Q: The target is the signal recognition particle 19 kDa protein from Methanopyri: MAETPTVKLKGKDRIVVWPAYFDADRSRSEGRKVPKRLAVRNPRLTELRHIAEKLGLNPKVQRDKRYPKRWWDDKGRLIVDKVESKRKTLLMIAEKLKERRES

The starting binder is a nanobody, numbered sequentially along its chain: QVQLQESGGGLVQAGGSLRLSCAASGRTSYISEMGWFRQAPGKEREFVTAISWSGGSTNYADSVKGRFTISRDNAKNTAYLQMNSLKPEDTAVYYCAGSVGDDDDPNPIYLYWGQGTQVTVSS

A: Every structure and binding effect here is predicted from modelled interfaces, and none is measured.

Q: The first step swaps V to I at position 100 and Y to P at position 112 of the binder. Does that improve binding to the target?

A: No, it makes predicted binding worse, so the starting design remains the template, the best so far. In the binder's CDR3 loop, V100 rests against target L38 and L91, while Y112 lies against target E95 and hydrogen-bonds to it. The variant cannot be placed reliably, so its contacts are unknown. Proline cannot supply that side-chain bond and restricts the backbone, but either swap could be responsible.

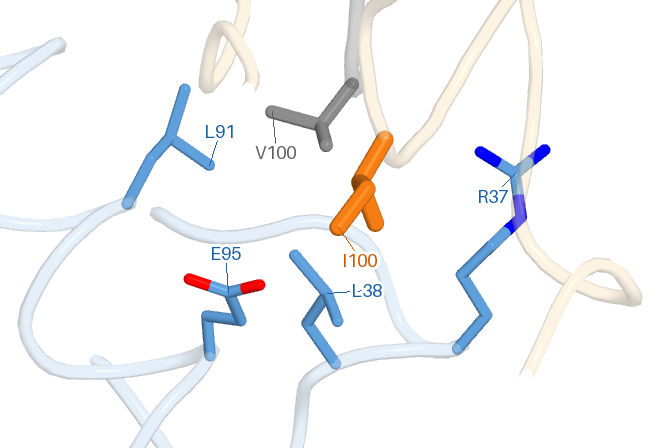
V to I at position 100, overlaid on the template's pose, with the old side chain gray, the new one orange and target R37, L38, L91 and E95 blue. The close-ups each come from a single predicted structure, whose polar contacts are dashed; a bond that most other predictions lack is treated as absent in the text.

Q: Does I to R at position 109 do anything to binding at all?

A: Yes, it is predicted to weaken it. The binder's I109, in CDR3, nestles against target R87, K88 and L91. Arginine's contacts are uncertain, but a positive charge probably suits neither the two basic neighbours nor the leucine.

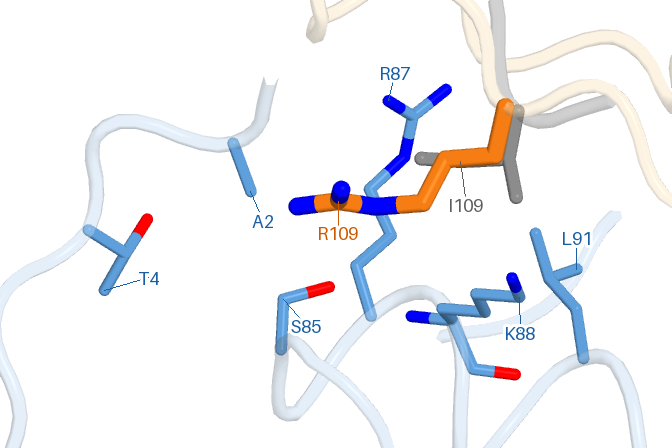
I to R at position 109, overlaid on the template's pose near target R87, K88 and L91.

Q: Does D to W at position 105 weaken binding?

A: Yes, in the prediction it does. The binder's D105, also in CDR3, forms a salt bridge with target R87. No dependable arrangement emerges for tryptophan, though losing the negative charge and adding a bulky ring are both plausible costs.

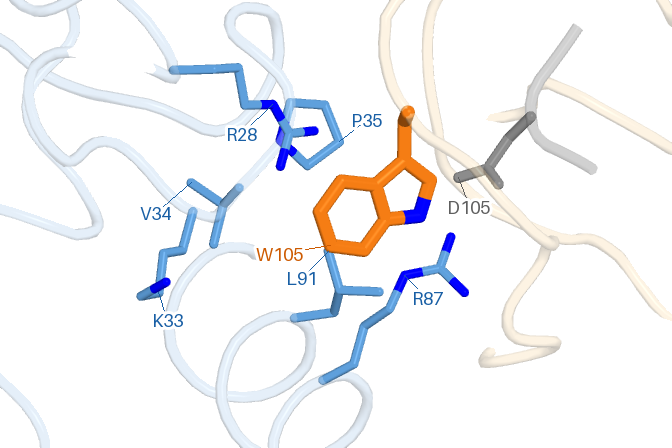
D to W at position 105, overlaid on the template's pose near target R28, P35 and R87.

Q: Does pairing S to G at position 99 with D to E at position 105 compromise binding relative to the template?

A: No, it's a predicted improvement, and both swaps enter the template. The binder's E105 keeps the salt bridge to target R87 and adds one to R28, probably because glutamate reaches further. Position 99 has no consistent target contact before or after, though glycine may let CDR3 settle differently.

Elsewhere, binder D102 gains a salt bridge to target R32 and a hydrogen bond to the backbone of K36. Binder S29 gains a backbone hydrogen bond to target R37, while binder V100 leaves target L91. Neither swap can take the credit alone.

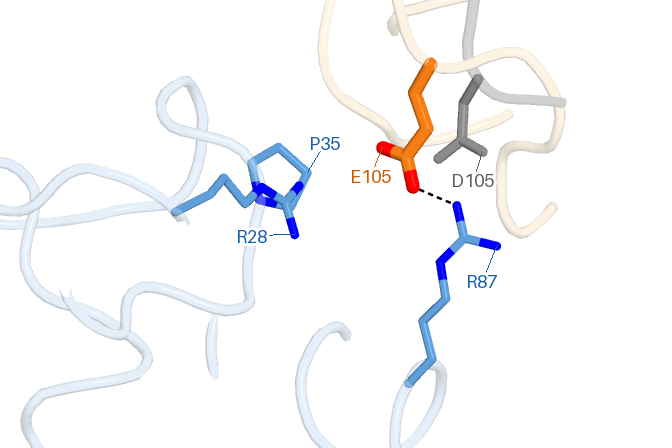
D to E at position 105, with target R28, P35 and R87.

Q: How would you characterise the impact of E to K at position 105 and N to R at position 107 on the bound state?

A: The modelled bound state is greatly destabilised. In the template, E105 bridges target R28 and R87, and N107 makes a backbone hydrogen bond to that same R87. The variant's placement is unresolved, but two new positive charges facing those arginines suggest repulsion.

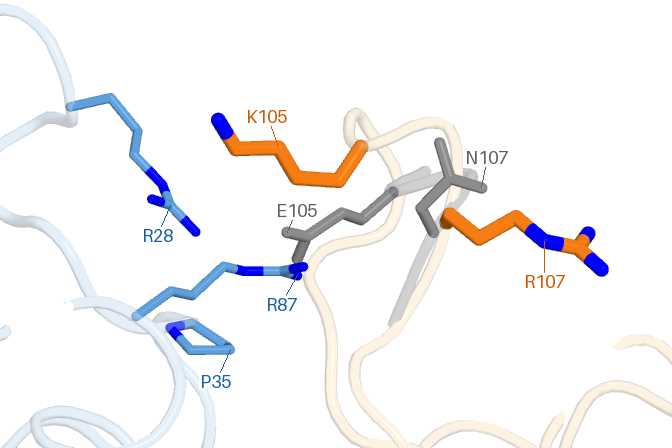
E to K at position 105 and N to R at position 107, with target R28, P35 and R87.

Q: Do R to G at position 27 and S to R at position 29 improve binding?

A: No, they make predicted binding much worse. In the binder's CDR1 loop, R27 leans on target E99 and forms a salt bridge with E102, while binder S29 has its backbone bond to target R37. The new contacts cannot be assigned. Glycine gives up the charge pair, and the new arginine may sit uncomfortably near R37, but their effects are not separated.

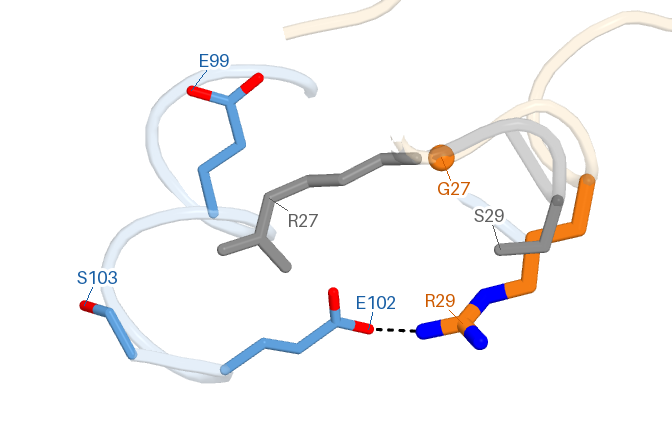
R to G at position 27 and S to R at position 29, with target E99, E102 and S103.

Q: Does Y to R at position 30 have any effect on binding?

A: Yes, it weakens it sharply in the prediction. The binder's Y30, in CDR1, lies against target L38, E95, K98 and E99, and hydrogen-bonds to E102 and the backbone of E99. Arginine might seem suited to those glutamates, yet it yields no trustworthy bound structure. The site seems to value the ring's fit above an opposite charge.

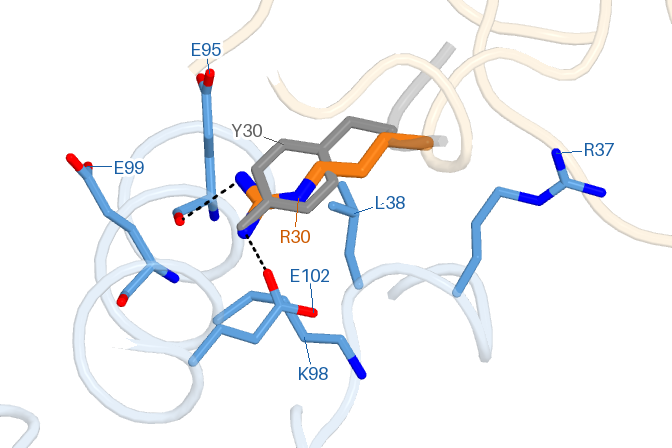
Y to R at position 30, with target L38, E95, K98, E99 and E102.

Q: Does Y to H at position 112 weaken binding?

A: No, it is predicted to strengthen it, and H112 joins the template. Like tyrosine, histidine touches target E95 and hydrogen-bonds to it. Binder Y30 gains packing against target E102, and binder V100 shifts from target L38 to L91, while the links from binder S29 to target R37 and from binder D102 to target R32 drop out. A smaller polar ring may suit the glutamate, but these contacts don't clearly explain the gain.

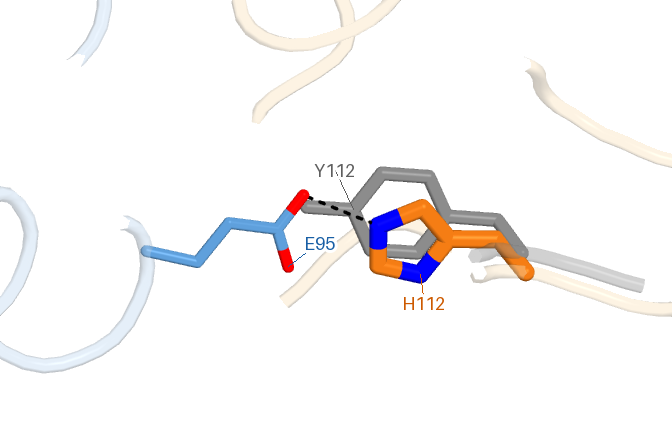
Y to H at position 112, with target E95.

Q: Do G to S at position 101 and I to K at position 109 compromise binding relative to the template?

A: Yes, predicted binding suffers badly. The binder's G101 makes a backbone hydrogen bond to target R37, and its I109 sits against target R87, K88 and L91. With no reliable placement for the variant, the cause is an inference: lysine brings positive charge to a basic patch, as arginine does, and serine may crowd the loop.

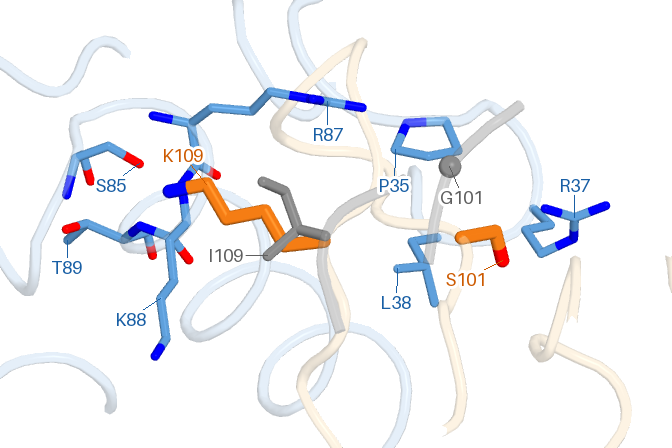
G to S at position 101 and I to K at position 109, overlaid on the template's pose near target R37, R87 and K88.

Q: What is the impact of L to D at position 111 on the bound state?

A: It is strongly destabilised in the model. The binder's L111, in CDR3, fits against target K88, L91 and E95. Where aspartate would settle is unclear, but it presumably loses nonpolar contact and brings a negative charge close to E95.

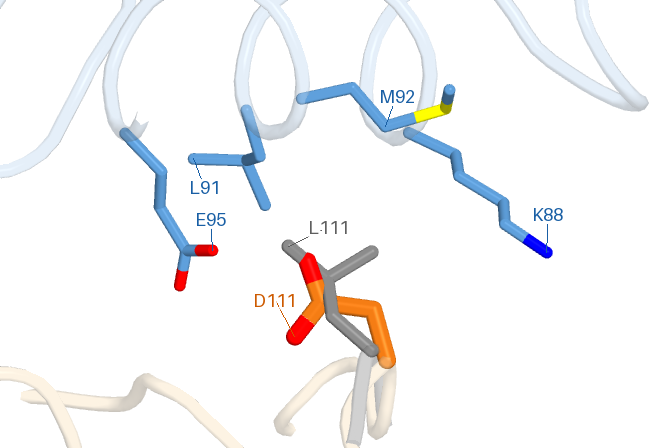
L to D at position 111, overlaid on the template's pose near target K88, L91, M92 and E95.

Q: Does P to Y at position 108 improve binding?

A: No, computed binding gets worse. Either residue at this CDR3 position only grazes target R87. Binder S32 even gains a hydrogen bond to target R37, and binder L111 gains contact with target M92, so the contacts don't account for the result. Proline may help hold the loop's shape.

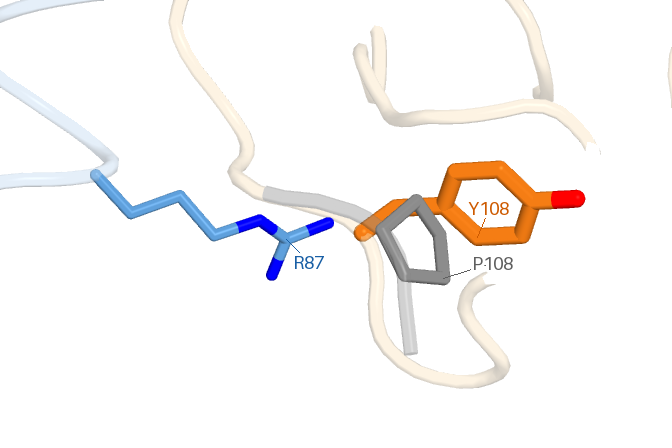
P to Y at position 108, with target R87.

Q: With H112 now in the template, does Y to R at position 30 do anything to binding?

A: Yes, again it greatly weakens predicted binding. Here the binder's Y30 touches target L38, E95, K98 and E102, with hydrogen bonds to E102 and the E99 backbone. The arginine variant still has no convincing placement, which suggests that the preference for tyrosine holds in both backgrounds.

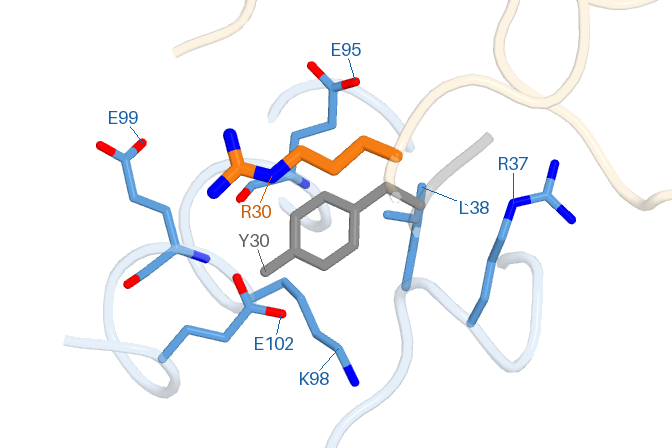
Y to R at position 30, with target R37, L38, E95, K98, E99 and E102.

Q: Does Y to N at position 30 weaken binding?

A: Yes, it is expected to. Asparagine keeps contact with target L38 and makes a hydrogen bond to E95, but loses tyrosine's reach to K98, E99 and E102. The backbone bond from the binder's framework Q1 to target E99 also goes. A small polar side chain apparently replaces only part of what the ring provides.

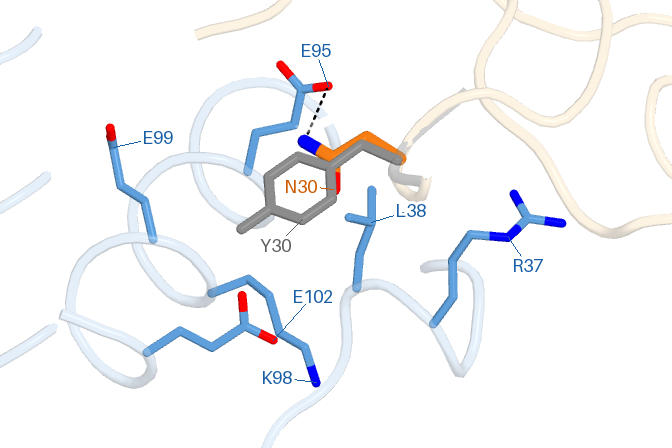
Y to N at position 30, with target L38, E95, K98, E99 and E102.

Q: Does G to L at position 101 compromise binding relative to the template?

A: Yes, severely, according to the prediction. The binder's G101 has that backbone bond to target R37, whereas leucine's contacts cannot be established. This part of CDR3 may lack room for a side chain, or need a backbone shape that glycine adopts easily.

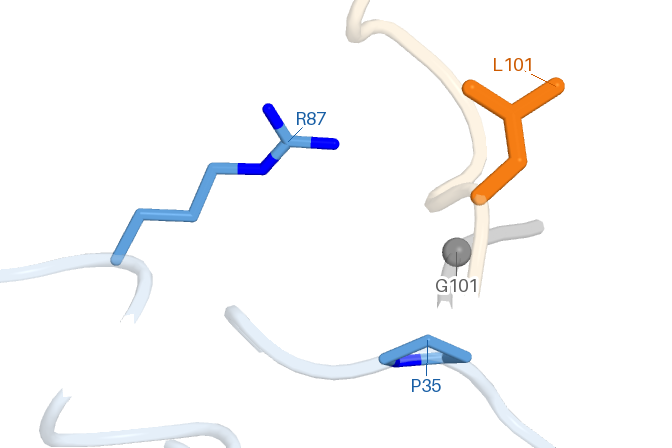
G to L at position 101, overlaid on the template's pose near target P35 and R87.

Q: How would you characterise the impact of I to F at position 109 on the bound state?

A: The modelled bound state is stabilised, and F109 enters the template. Phenylalanine meets the same target residues as isoleucine: R87, K88 and L91. Its broad, uncharged ring may better cover the leucine and the nonpolar stems of the basic side chains, without the repulsion expected of arginine or lysine. Binder S29 also regains its backbone bond to target R37, and binder V100 trades target L91 for P35 and L38.

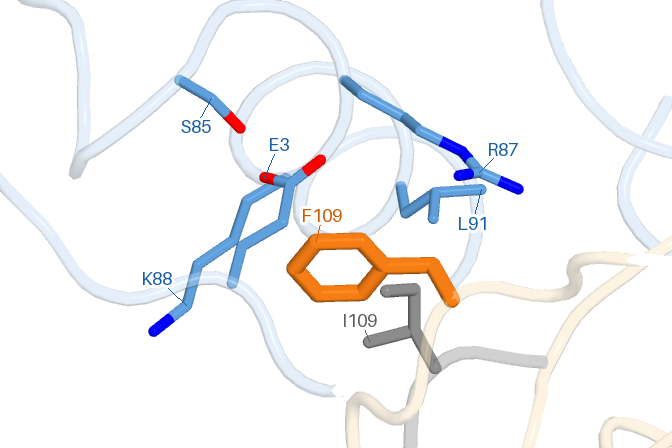
I to F at position 109, with target R87, K88 and L91.

Q: Does S to E at position 32 improve binding?

A: No, predicted binding is far worse. The binder's S32, in CDR1, only brushes target R37. A salt bridge might look possible, but the glutamate variant has no well-defined bound position. The contacts leave this unexplained; the longer side chain may simply not fit.

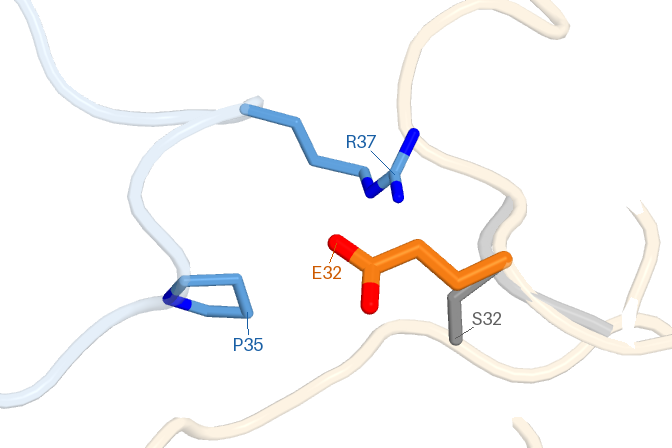
S to E at position 32, overlaid on the template's pose near target P35 and R37.

Q: Do Y to Q at position 30 and H to Y at position 112 do anything to binding?

A: Yes, together they greatly weaken it in the prediction. Of tyrosine's extensive contacts at position 30, glutamine keeps only target L38, losing the hydrogen bonds too. Binder Y112 bonds to target E95, as histidine does, and also rests against it. Binder L111 loses target L91 and E95, while binder V100 exchanges target P35 for L91. Losing Y30 probably matters, but this step also undoes a favourable swap, so both may contribute.

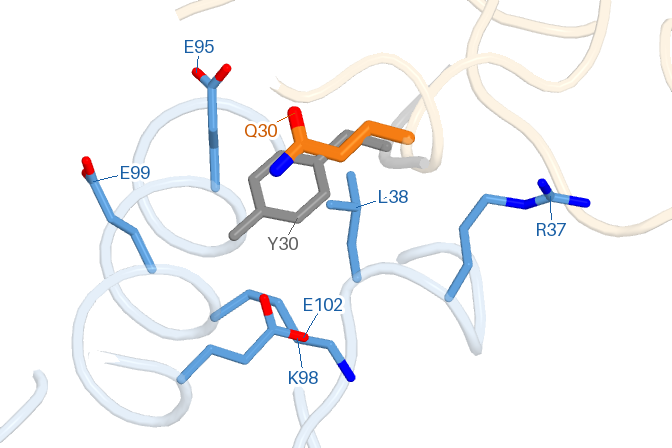
Y to Q at position 30, with target L38, E95, K98, E99 and E102.

Q: Which design is best overall?

A: It carries S to G at position 99, D to E at position 105, I to F at position 109 and Y to H at position 112. It is predicted to bind far better than the start, with moderate confidence in the modelled interface.

Its sequence is: QVQLQESGGGLVQAGGSLRLSCAASGRTSYISEMGWFRQAPGKEREFVTAISWSGGSTNYADSVKGRFTISRDNAKNTAYLQMNSLKPEDTAVYYCAGGVGDDDEPNPFYLHWGQGTQVTVSS

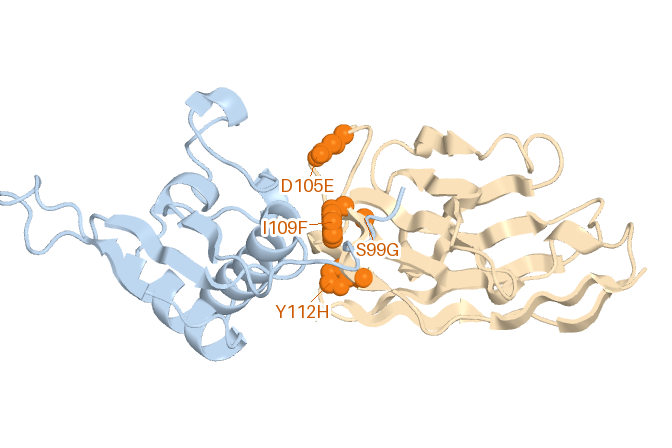
The whole final complex, with the target pale blue, the binder pale orange and the side chains that differ from the start as orange spheres.

Q: What does this target want from a binder?

A: The predictions favour an acidic CDR3 facing the target's arginines. Binder D102 pairs with target R28 and R32, binder D103 with target R37, and binder E105 with target R28 and R87, though only position 105 among these is varied. Beside them, the models prefer nonpolar side chains, with binder F109 and L111 against target K88 and L91. They also favour histidine at binder position 112 for target E95, glycine at 101 and proline at 108.

In CDR1, they favour Y30 for its broad packing and hydrogen bonds along the target's helix from E95 to E102, with binder R27 pairing with E102. The swaps to avoid, on these predictions, are those that remove Y30, bring positive charge near target R87 and K88, add bulk at binder position 101, or put an acid at binder position 32 or 111.